The binder covers a largely helical surface of ENY2, a transcription and mRNA export factor, here from Brassica. This surface combines a long stretch of hydrophobic side chains with several arginines and lysines. The binder, a 94-residue miniprotein, lies against it mainly through its fourth helix, with help from its third.

Target sequence: MVLVESGEKENLMELVRDRLVESGWKDEMRIACREHVKKKGRKDVTVDELIRVITPKGRASVPDAVKEELLNRIQKFIQSAAL

Starting binder: DLLRALDRALGRSGRRMWRRFRRRRRRRRNNNNHHHDEDAEAIAQAAIEEIEEDEDIDEDERIEFVVEYQFLYIIMKLIKSAMIDALYRRLASQ

Predicted structure:
């Protein structure tokens, strides 16, 4: 797709990555994982179980401002690329 | 592209995992597959399986892998959703 060919997808990935780090998203996910392991009292909580537990929290923890900034950037890109 | 962004986002353990997966995926790609998004999900699932079987990786390292995996997954999903939304808004404005 045009987004991938222009390298804009990589630029957008860096933008979202930086905004999520700034919001504390990664720290929130680390805490959620550690709390789950602590509650289970099990030493062998699987990677797959952790992913399943934090997936809904990860989606809910994305700030609306990040979503809006991303949408605005893509709208401007589409306008300039005449898609 | 996506695989390079994944490689940069992963820590030391994740980069080791991705180097092993890239060797296995190159053999498969010689056959016929050109769709990167499908390949990325298969590579990520195989990475999860390898991390679960690697006894040298402790729970803190597993948590870091989980966080990085979800980080990339969320980033890809947000971009895809925003792209679709932006296209619909452009069409609706015509």
């Amino acid at each position: 797709m045009v987004l991938v060919e222009s390298g804009e997808k990589e630029n957008l990935m860096e933008l979202v990555r930086d905004r999520l780090v700034e919001s504390g998203w990664k720290d929130e996910m680390r805490i959620a994982c550690r709390e789950h392991v602590k509650k289970k009292g099990r030493k062998d909580v699987t990677v797959d179980e952790l992913i399943r537990v934090i997936t809904p929290k990860g989606r809910a923890s994305v700030p609306d401002a990040v979503k809006e900034e991303l949408l605005n950037r893509i709208q401007k890109f589409i306008q300039s690329a005449a898609l | 592209d996506l695989l390079r962004a994944l490689d940069r986002a992963l820590g030391r353990s994740g980069r080791r995992m991705w180097r092993r997966f890239r060797r296995r995926r190159r053999r498969r790609r010689n056959n016929n597959n050109h769709h990167h998004d499908e390949d990325a999900e298969a590579i990520a699932q195989a990475a999860i399986e390898e991390i679960e079987e690697d006894e040298d990786i402790d729970e803190d390292e597993r948590i870091e892998f989980v966080v990085e995996y979800q980080f990339l997954y969320i980033i890809m999903k947000l971009i895809k959703s925003a792209m679709i939304d932006a296209l619909y808004r452009r069409l609706a404005s015509q």

All structures and outcomes here are computational predictions, untested by experiment. Each mutant carries changes to the binder and is compared with the incumbent, the best design up to that point.

## Mutant 1: positions 82 and 86

Changing Ala82 to Arg and Ala86 to Glu gives a poorer predicted binder, so the starting design stays. Arg82 leaves target Leu70 for Leu71 and brings its positive charge near target Lys67. Glu86 hydrogen-bonds to target Gln75 and reaches Ile78 but loses Ile74. Long, charged side chains probably fit this mostly hydrophobic patch less well than alanines.

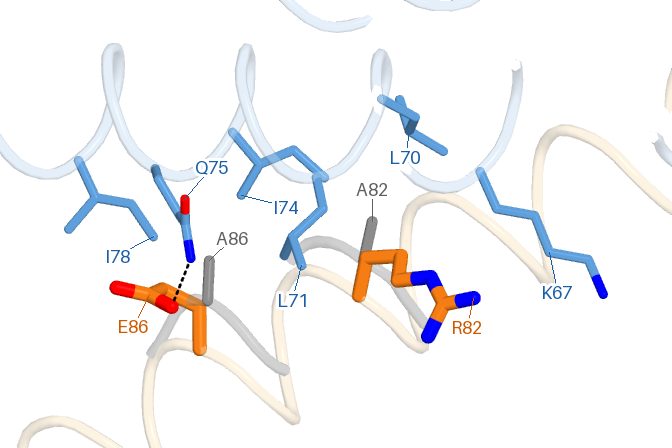
Ala82 to Arg and Ala86 to Glu near target Lys67, Leu70, Leu71, Ile74, Gln75 and Ile78, with old side chains gray, new ones orange and target residues blue. Only one of the repeated predictions is pictured each time, with dashes for its possible hydrogen bonds; the text follows the consensus of the predictions, so the two can differ.

## Mutant 2: positions 11 and 90

With Gly11 to Asn and Arg90 to Ile, predicted binding is essentially unchanged, and neither is kept. Asn11 only grazes target Lys26. Ile90 retains target Ile78 and adds Gln75 and Gln79, but the binder loses contacts with target Met13 and Leu71, which may offset the additions.

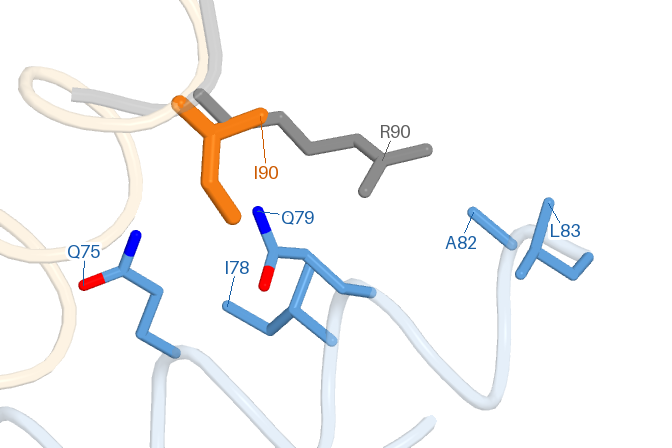
Arg90 to Ile beside target Gln75, Ile78 and Gln79.

## Mutant 3: positions 52 and 68

The mutant with Glu52 to Tyr and Glu68 to Lys is expected to be a weaker binder and is dropped. Glu52 hydrogen-bonds to the backbone of target Val47 and Asp48, whereas tyrosine merely rests against Val47. Lys68 gives up the salt bridge that glutamate makes with target Lys26. Either loss could explain the decline.

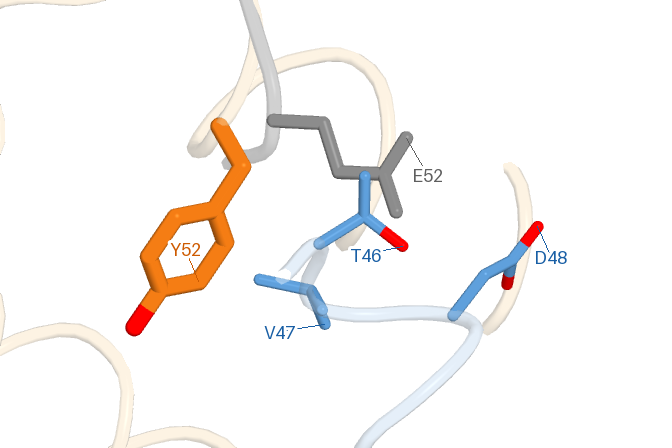
Glu52 to Tyr beside target Thr46, Val47 and Asp48.

## Mutant 4: positions 1 and 58

Asp1 to Gly together with Asp58 to Thr yields a better predicted binder, which becomes the incumbent. Neither aspartate has a lasting contact with the target, nor does Thr58. The Gly1 backbone now hydrogen-bonds to target Glu10, and binder Tyr73 gains a hydrogen bond to target Arg59. Removing an acid near Glu10 may help, but the effects of these loop changes cannot be separated.

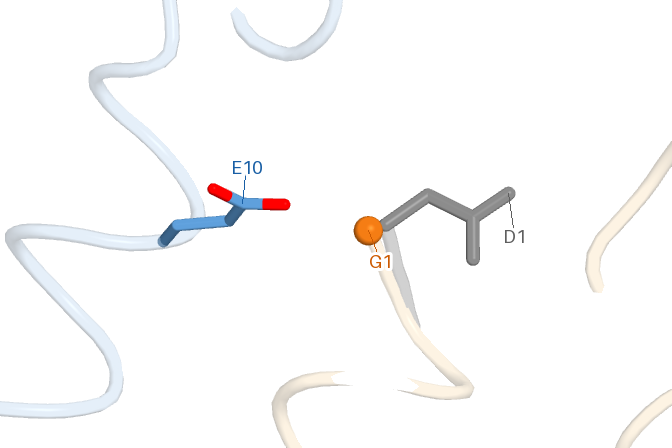
Asp1 to Gly near target Glu10.

## Mutant 5: positions 78 and 79

Leu78 to Tyr and Ile79 to Leu make a poorer predicted binder, and both are discarded. Tyr78 keeps the contacts with target Val62 and Lys67, adding hydrogen bonds to Lys67 and the Arg59 backbone. Leu79 holds target Leu12 but trades Met13 and Leu70 for Lys9. The new hydrogen bonds may not make up for a disturbed hydrophobic fit.

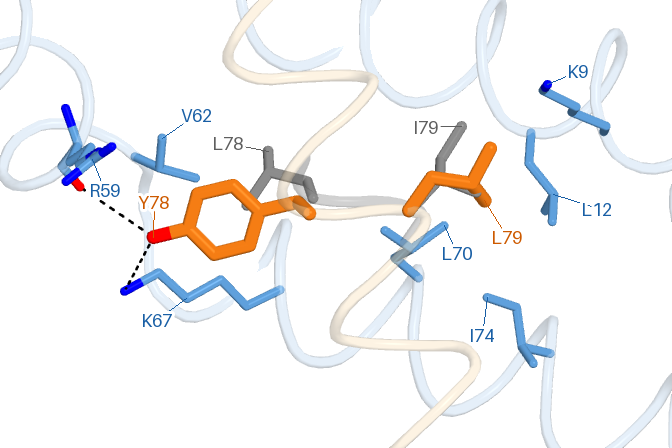
Leu78 to Tyr and Ile79 to Leu among target Lys9, Leu12, Arg59, Val62, Lys67 and Leu70.

## Mutant 6: positions 70 and 71

Gln70 to Val with Phe71 to Leu is expected to give a stronger binder, and both changes are carried forward. Val70, midway along the fourth helix, forgoes a hydrogen bond to target Thr55 but adds Trp25 and Ile51 to its contacts with Ile54 and Thr55. The smaller Leu71 still meets target Arg17, Leu20, Trp25 and Lys26, though no longer Val21. Binder Glu68 also gains a salt bridge to target Arg17. Compact aliphatic side chains plausibly seat the helix better here.

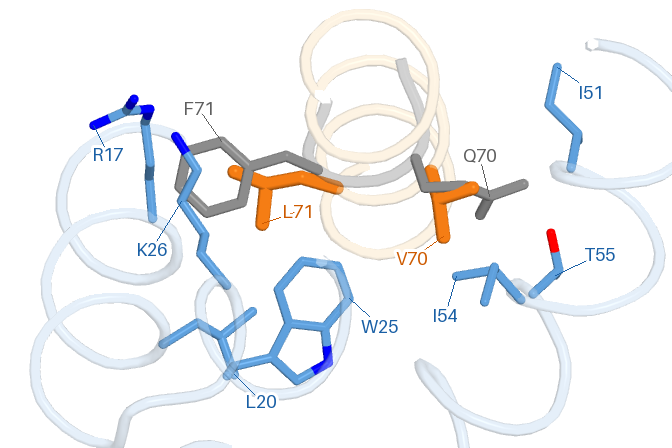
Gln70 to Val and Phe71 to Leu among target Arg17, Leu20, Trp25, Ile51, Ile54 and Thr55.

## Mutant 7: positions 65 and 85

Phe65 to Tyr and Asp85 to Thr leave predicted binding about level, so the incumbent stands. Tyr65 loses the phenylalanine's contact with target Val47, while Thr85 touches target Leu71 as aspartate does. Neither that Val47 contact nor the charge at position 85 appears essential.

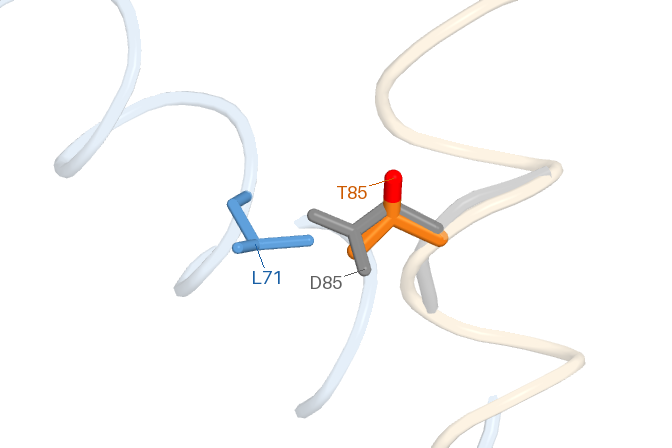
Asp85 to Thr beside target Leu71.

## Mutant 8: positions 57 and 90

A better predicted binder results from Ile57 to Ala and Arg90 to Lys, and it replaces the incumbent. Loop residue 57 has no persistent target contact in either form, and Lys90 lies against target Ile78 just as arginine does. The contacts do not explain the gain.

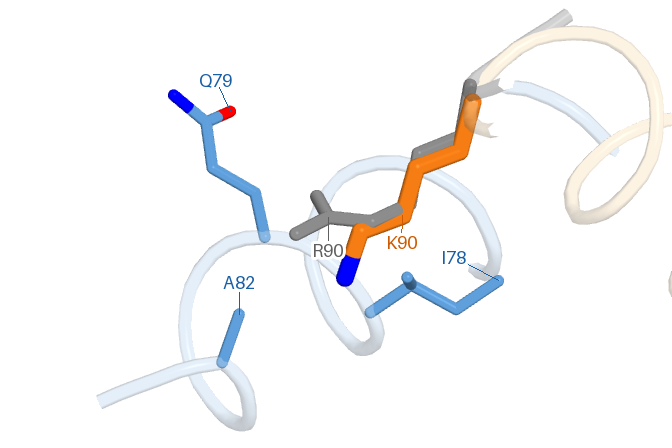
Arg90 to Lys near target Ile78, Gln79 and Ala82.

## Mutant 9: positions 12 and 83

Arg12 to Trp and Met83 to Leu make no appreciable difference to predicted binding and are not retained. Position 12, in the second helix, engages the target in neither form. Met83 rests on target Ile78, whereas Leu83 only brushes Ile74 and Ile78, suggesting that a close fit here is dispensable.

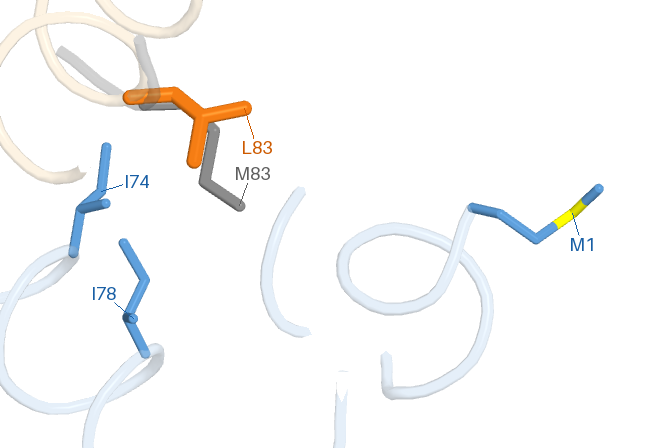
Met83 to Leu near target Met1, Ile74 and Ile78.

## Mutant 10: positions 63 and 87

With Ile63 to Lys and Leu87 to Pro, the mutant is expected to be a far weaker binder and is rejected. In the incumbent, Ile63 sits against target Arg30, Cys33 and Arg34, and Leu87 against target Ile78. The mutant cannot be placed reliably on the target, so its contacts are unknown. Lysine would put positive charge beside the arginines, and proline would tend to break the fourth helix. Either or both could be responsible.

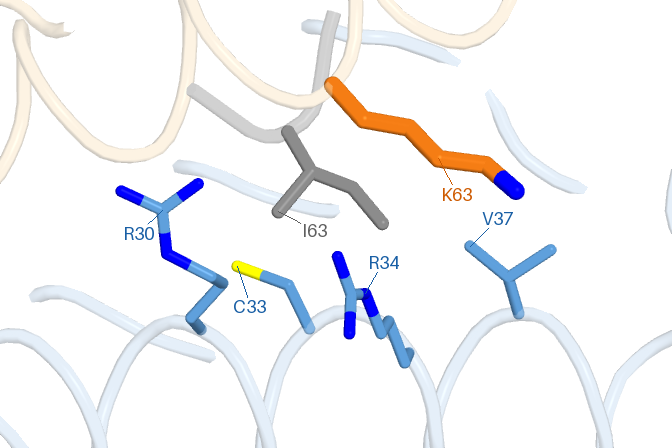
Ile63 to Lys near target Arg30, Cys33, Arg34 and Val37.

## Mutant 11: positions 63 and 90

Ile63 to Val and Lys90 to Arg produce a comparable predicted binder, and the incumbent remains. Valine preserves the contacts with target Arg30, Cys33 and Arg34, so a smaller branched side chain seems sufficient. Arg90 only skims target Ile78 and Ala82. Its harmless return hints that Ala57 matters more in mutant 8, although the accompanying change leaves this uncertain.

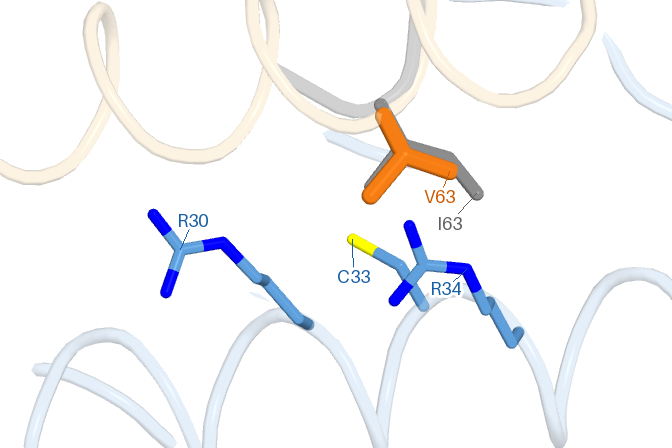
Ile63 to Val against target Arg30, Cys33 and Arg34.

## Mutant 12: positions 11 and 79

Predicted binding holds steady with Gly11 to Ala and Ile79 to Leu, and neither is adopted. Residue 11 forms no regular target contact as glycine or alanine. Leu79 loses target Met13 but this time keeps both Leu12 and Leu70. That tolerance suggests that mutant 5 suffers from Tyr78, alone or in combination with Leu79.

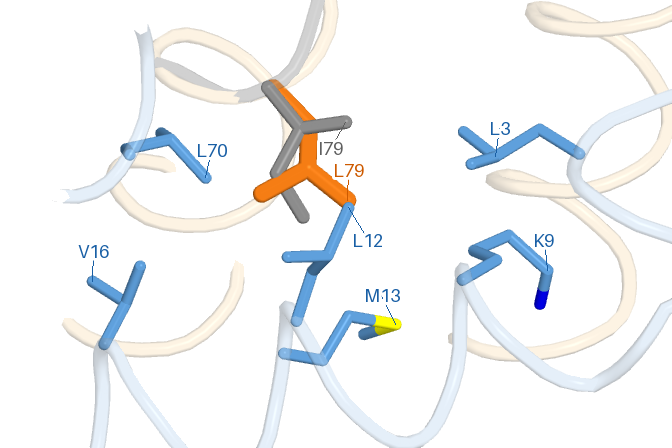
Ile79 to Leu among target Leu12, Met13 and Leu70.

## Mutant 13: positions 10 and 67

The mutant carrying Leu10 to Val and Val67 to Ala is expected to bind about as well as the incumbent, which stays. Position 10 lies outside the interface. Ala67 keeps target Lys26 but no longer reaches Met29 or Arg30. A new salt bridge from binder Glu64 to target Lys26 may compensate.

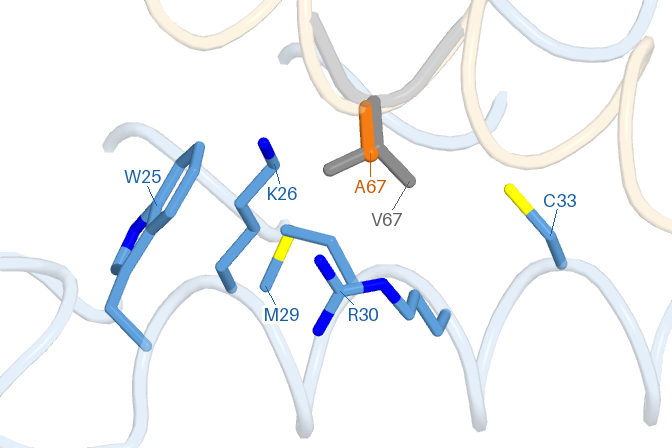
Val67 to Ala near target Lys26, Met29 and Arg30.

## Mutant 14: positions 52 and 90

Glu52 to Asn combined with Lys90 to Met is a poorer predicted binder and is set aside. Asn52 keeps the hydrogen bond to the backbone of target Val47 but loses Thr46, while Met90 still touches target Ile78. As in mutant 3, the decline accompanies loss of Glu52, so its reach or charge may matter, though neither mutant isolates it.

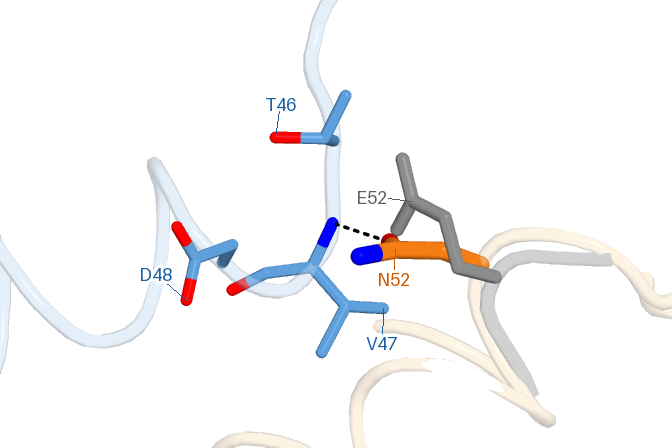
Glu52 to Asn beside target Thr46, Val47 and Asp48.

## Mutant 15: positions 62 and 79

After Arg62 to Tyr and Ile79 to Val, the design is expected to be a weaker binder, and the incumbent is retained. Arg62 hydrogen-bonds to the backbone of target Val45 and leans on Val47, but tyrosine does neither. The salt bridge from binder Glu59 to target Arg42 also disappears, although other contacts form nearby. Val79 keeps target Leu12, Met13 and Leu70, making position 62 the likelier cause.

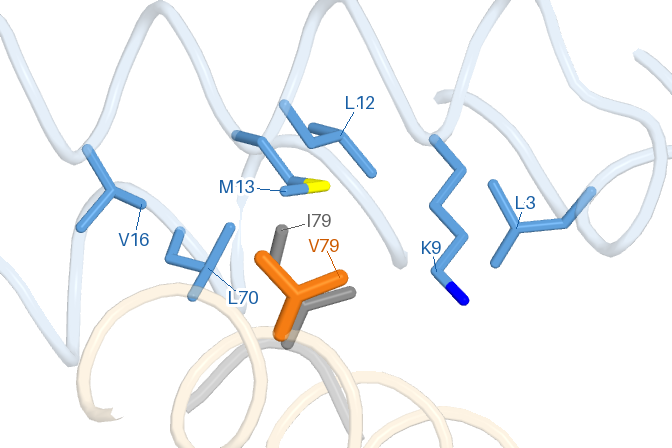
Ile79 to Val among target Leu12, Met13 and Leu70.

## Mutant 16: positions 59 and 68

Changing Glu59 to Val and Glu68 to Gly makes a poorer predicted binder, and both are dropped. Val59 exchanges a salt bridge with target Arg42 for contact with Val37. Gly68 loses the bridges to target Arg17 and Lys26, and glycine may also loosen the helix. As with mutant 3, the result fits a preference for acids opposite the target's basic residues.

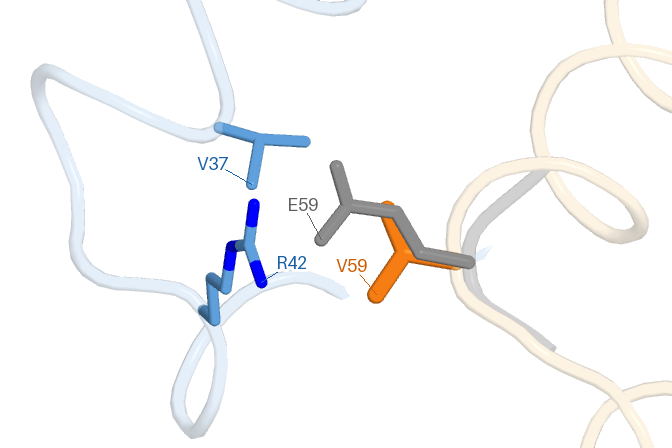
Glu59 to Val near target Val37 and Arg42.

## The resulting design

The best design overall is mutant 8, a far better predicted binder than the start, with a confidently modelled interface. It carries Asp1 to Gly, Ile57 to Ala, Asp58 to Thr, Gln70 to Val, Phe71 to Leu and Arg90 to Lys.

Final binder: GLLRALDRALGRSGRRMWRRFRRRRRRRRNNNNHHHDEDAEAIAQAAIEEIEEDEDATEDERIEFVVEYVLLYIIMKLIKSAMIDALYRKLASQ

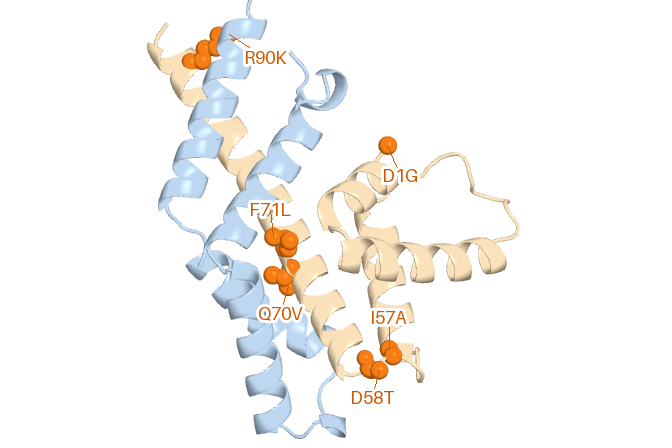
The final complex, with the target pale blue, the binder pale orange and side chains that differ from the start shown as orange spheres.

The predictions favor a long, unbroken helix with an aliphatic face. Binder Val70, Leu71 and Ile74 gather around target Trp25, while binder Val66, Ile75, Leu78 and Ile79 extend the hydrophobic contact in both directions. Position 63 accepts isoleucine or valine, position 79 tolerates leucine, and alanines suit positions 82 and 86. Positions 65, 67, 83 and 85 appear more forgiving.

Around this core, the predictions favor acids facing the target's positive charges: binder Glu59 with target Arg42, Asp60 with Arg34, Glu64 with Arg30, and Glu68 with Arg17 and Lys26. Binder Glu52 and Arg62 seem worth keeping for their hydrogen bonds to the target backbone at Val47 and Val45.

Because the changes come in pairs, individual blame remains an inference. The predictions nonetheless argue against removing those polar anchors, placing positive charge at binder positions 63, 68 or 82, putting tyrosine at 78, or introducing proline into the contact helix.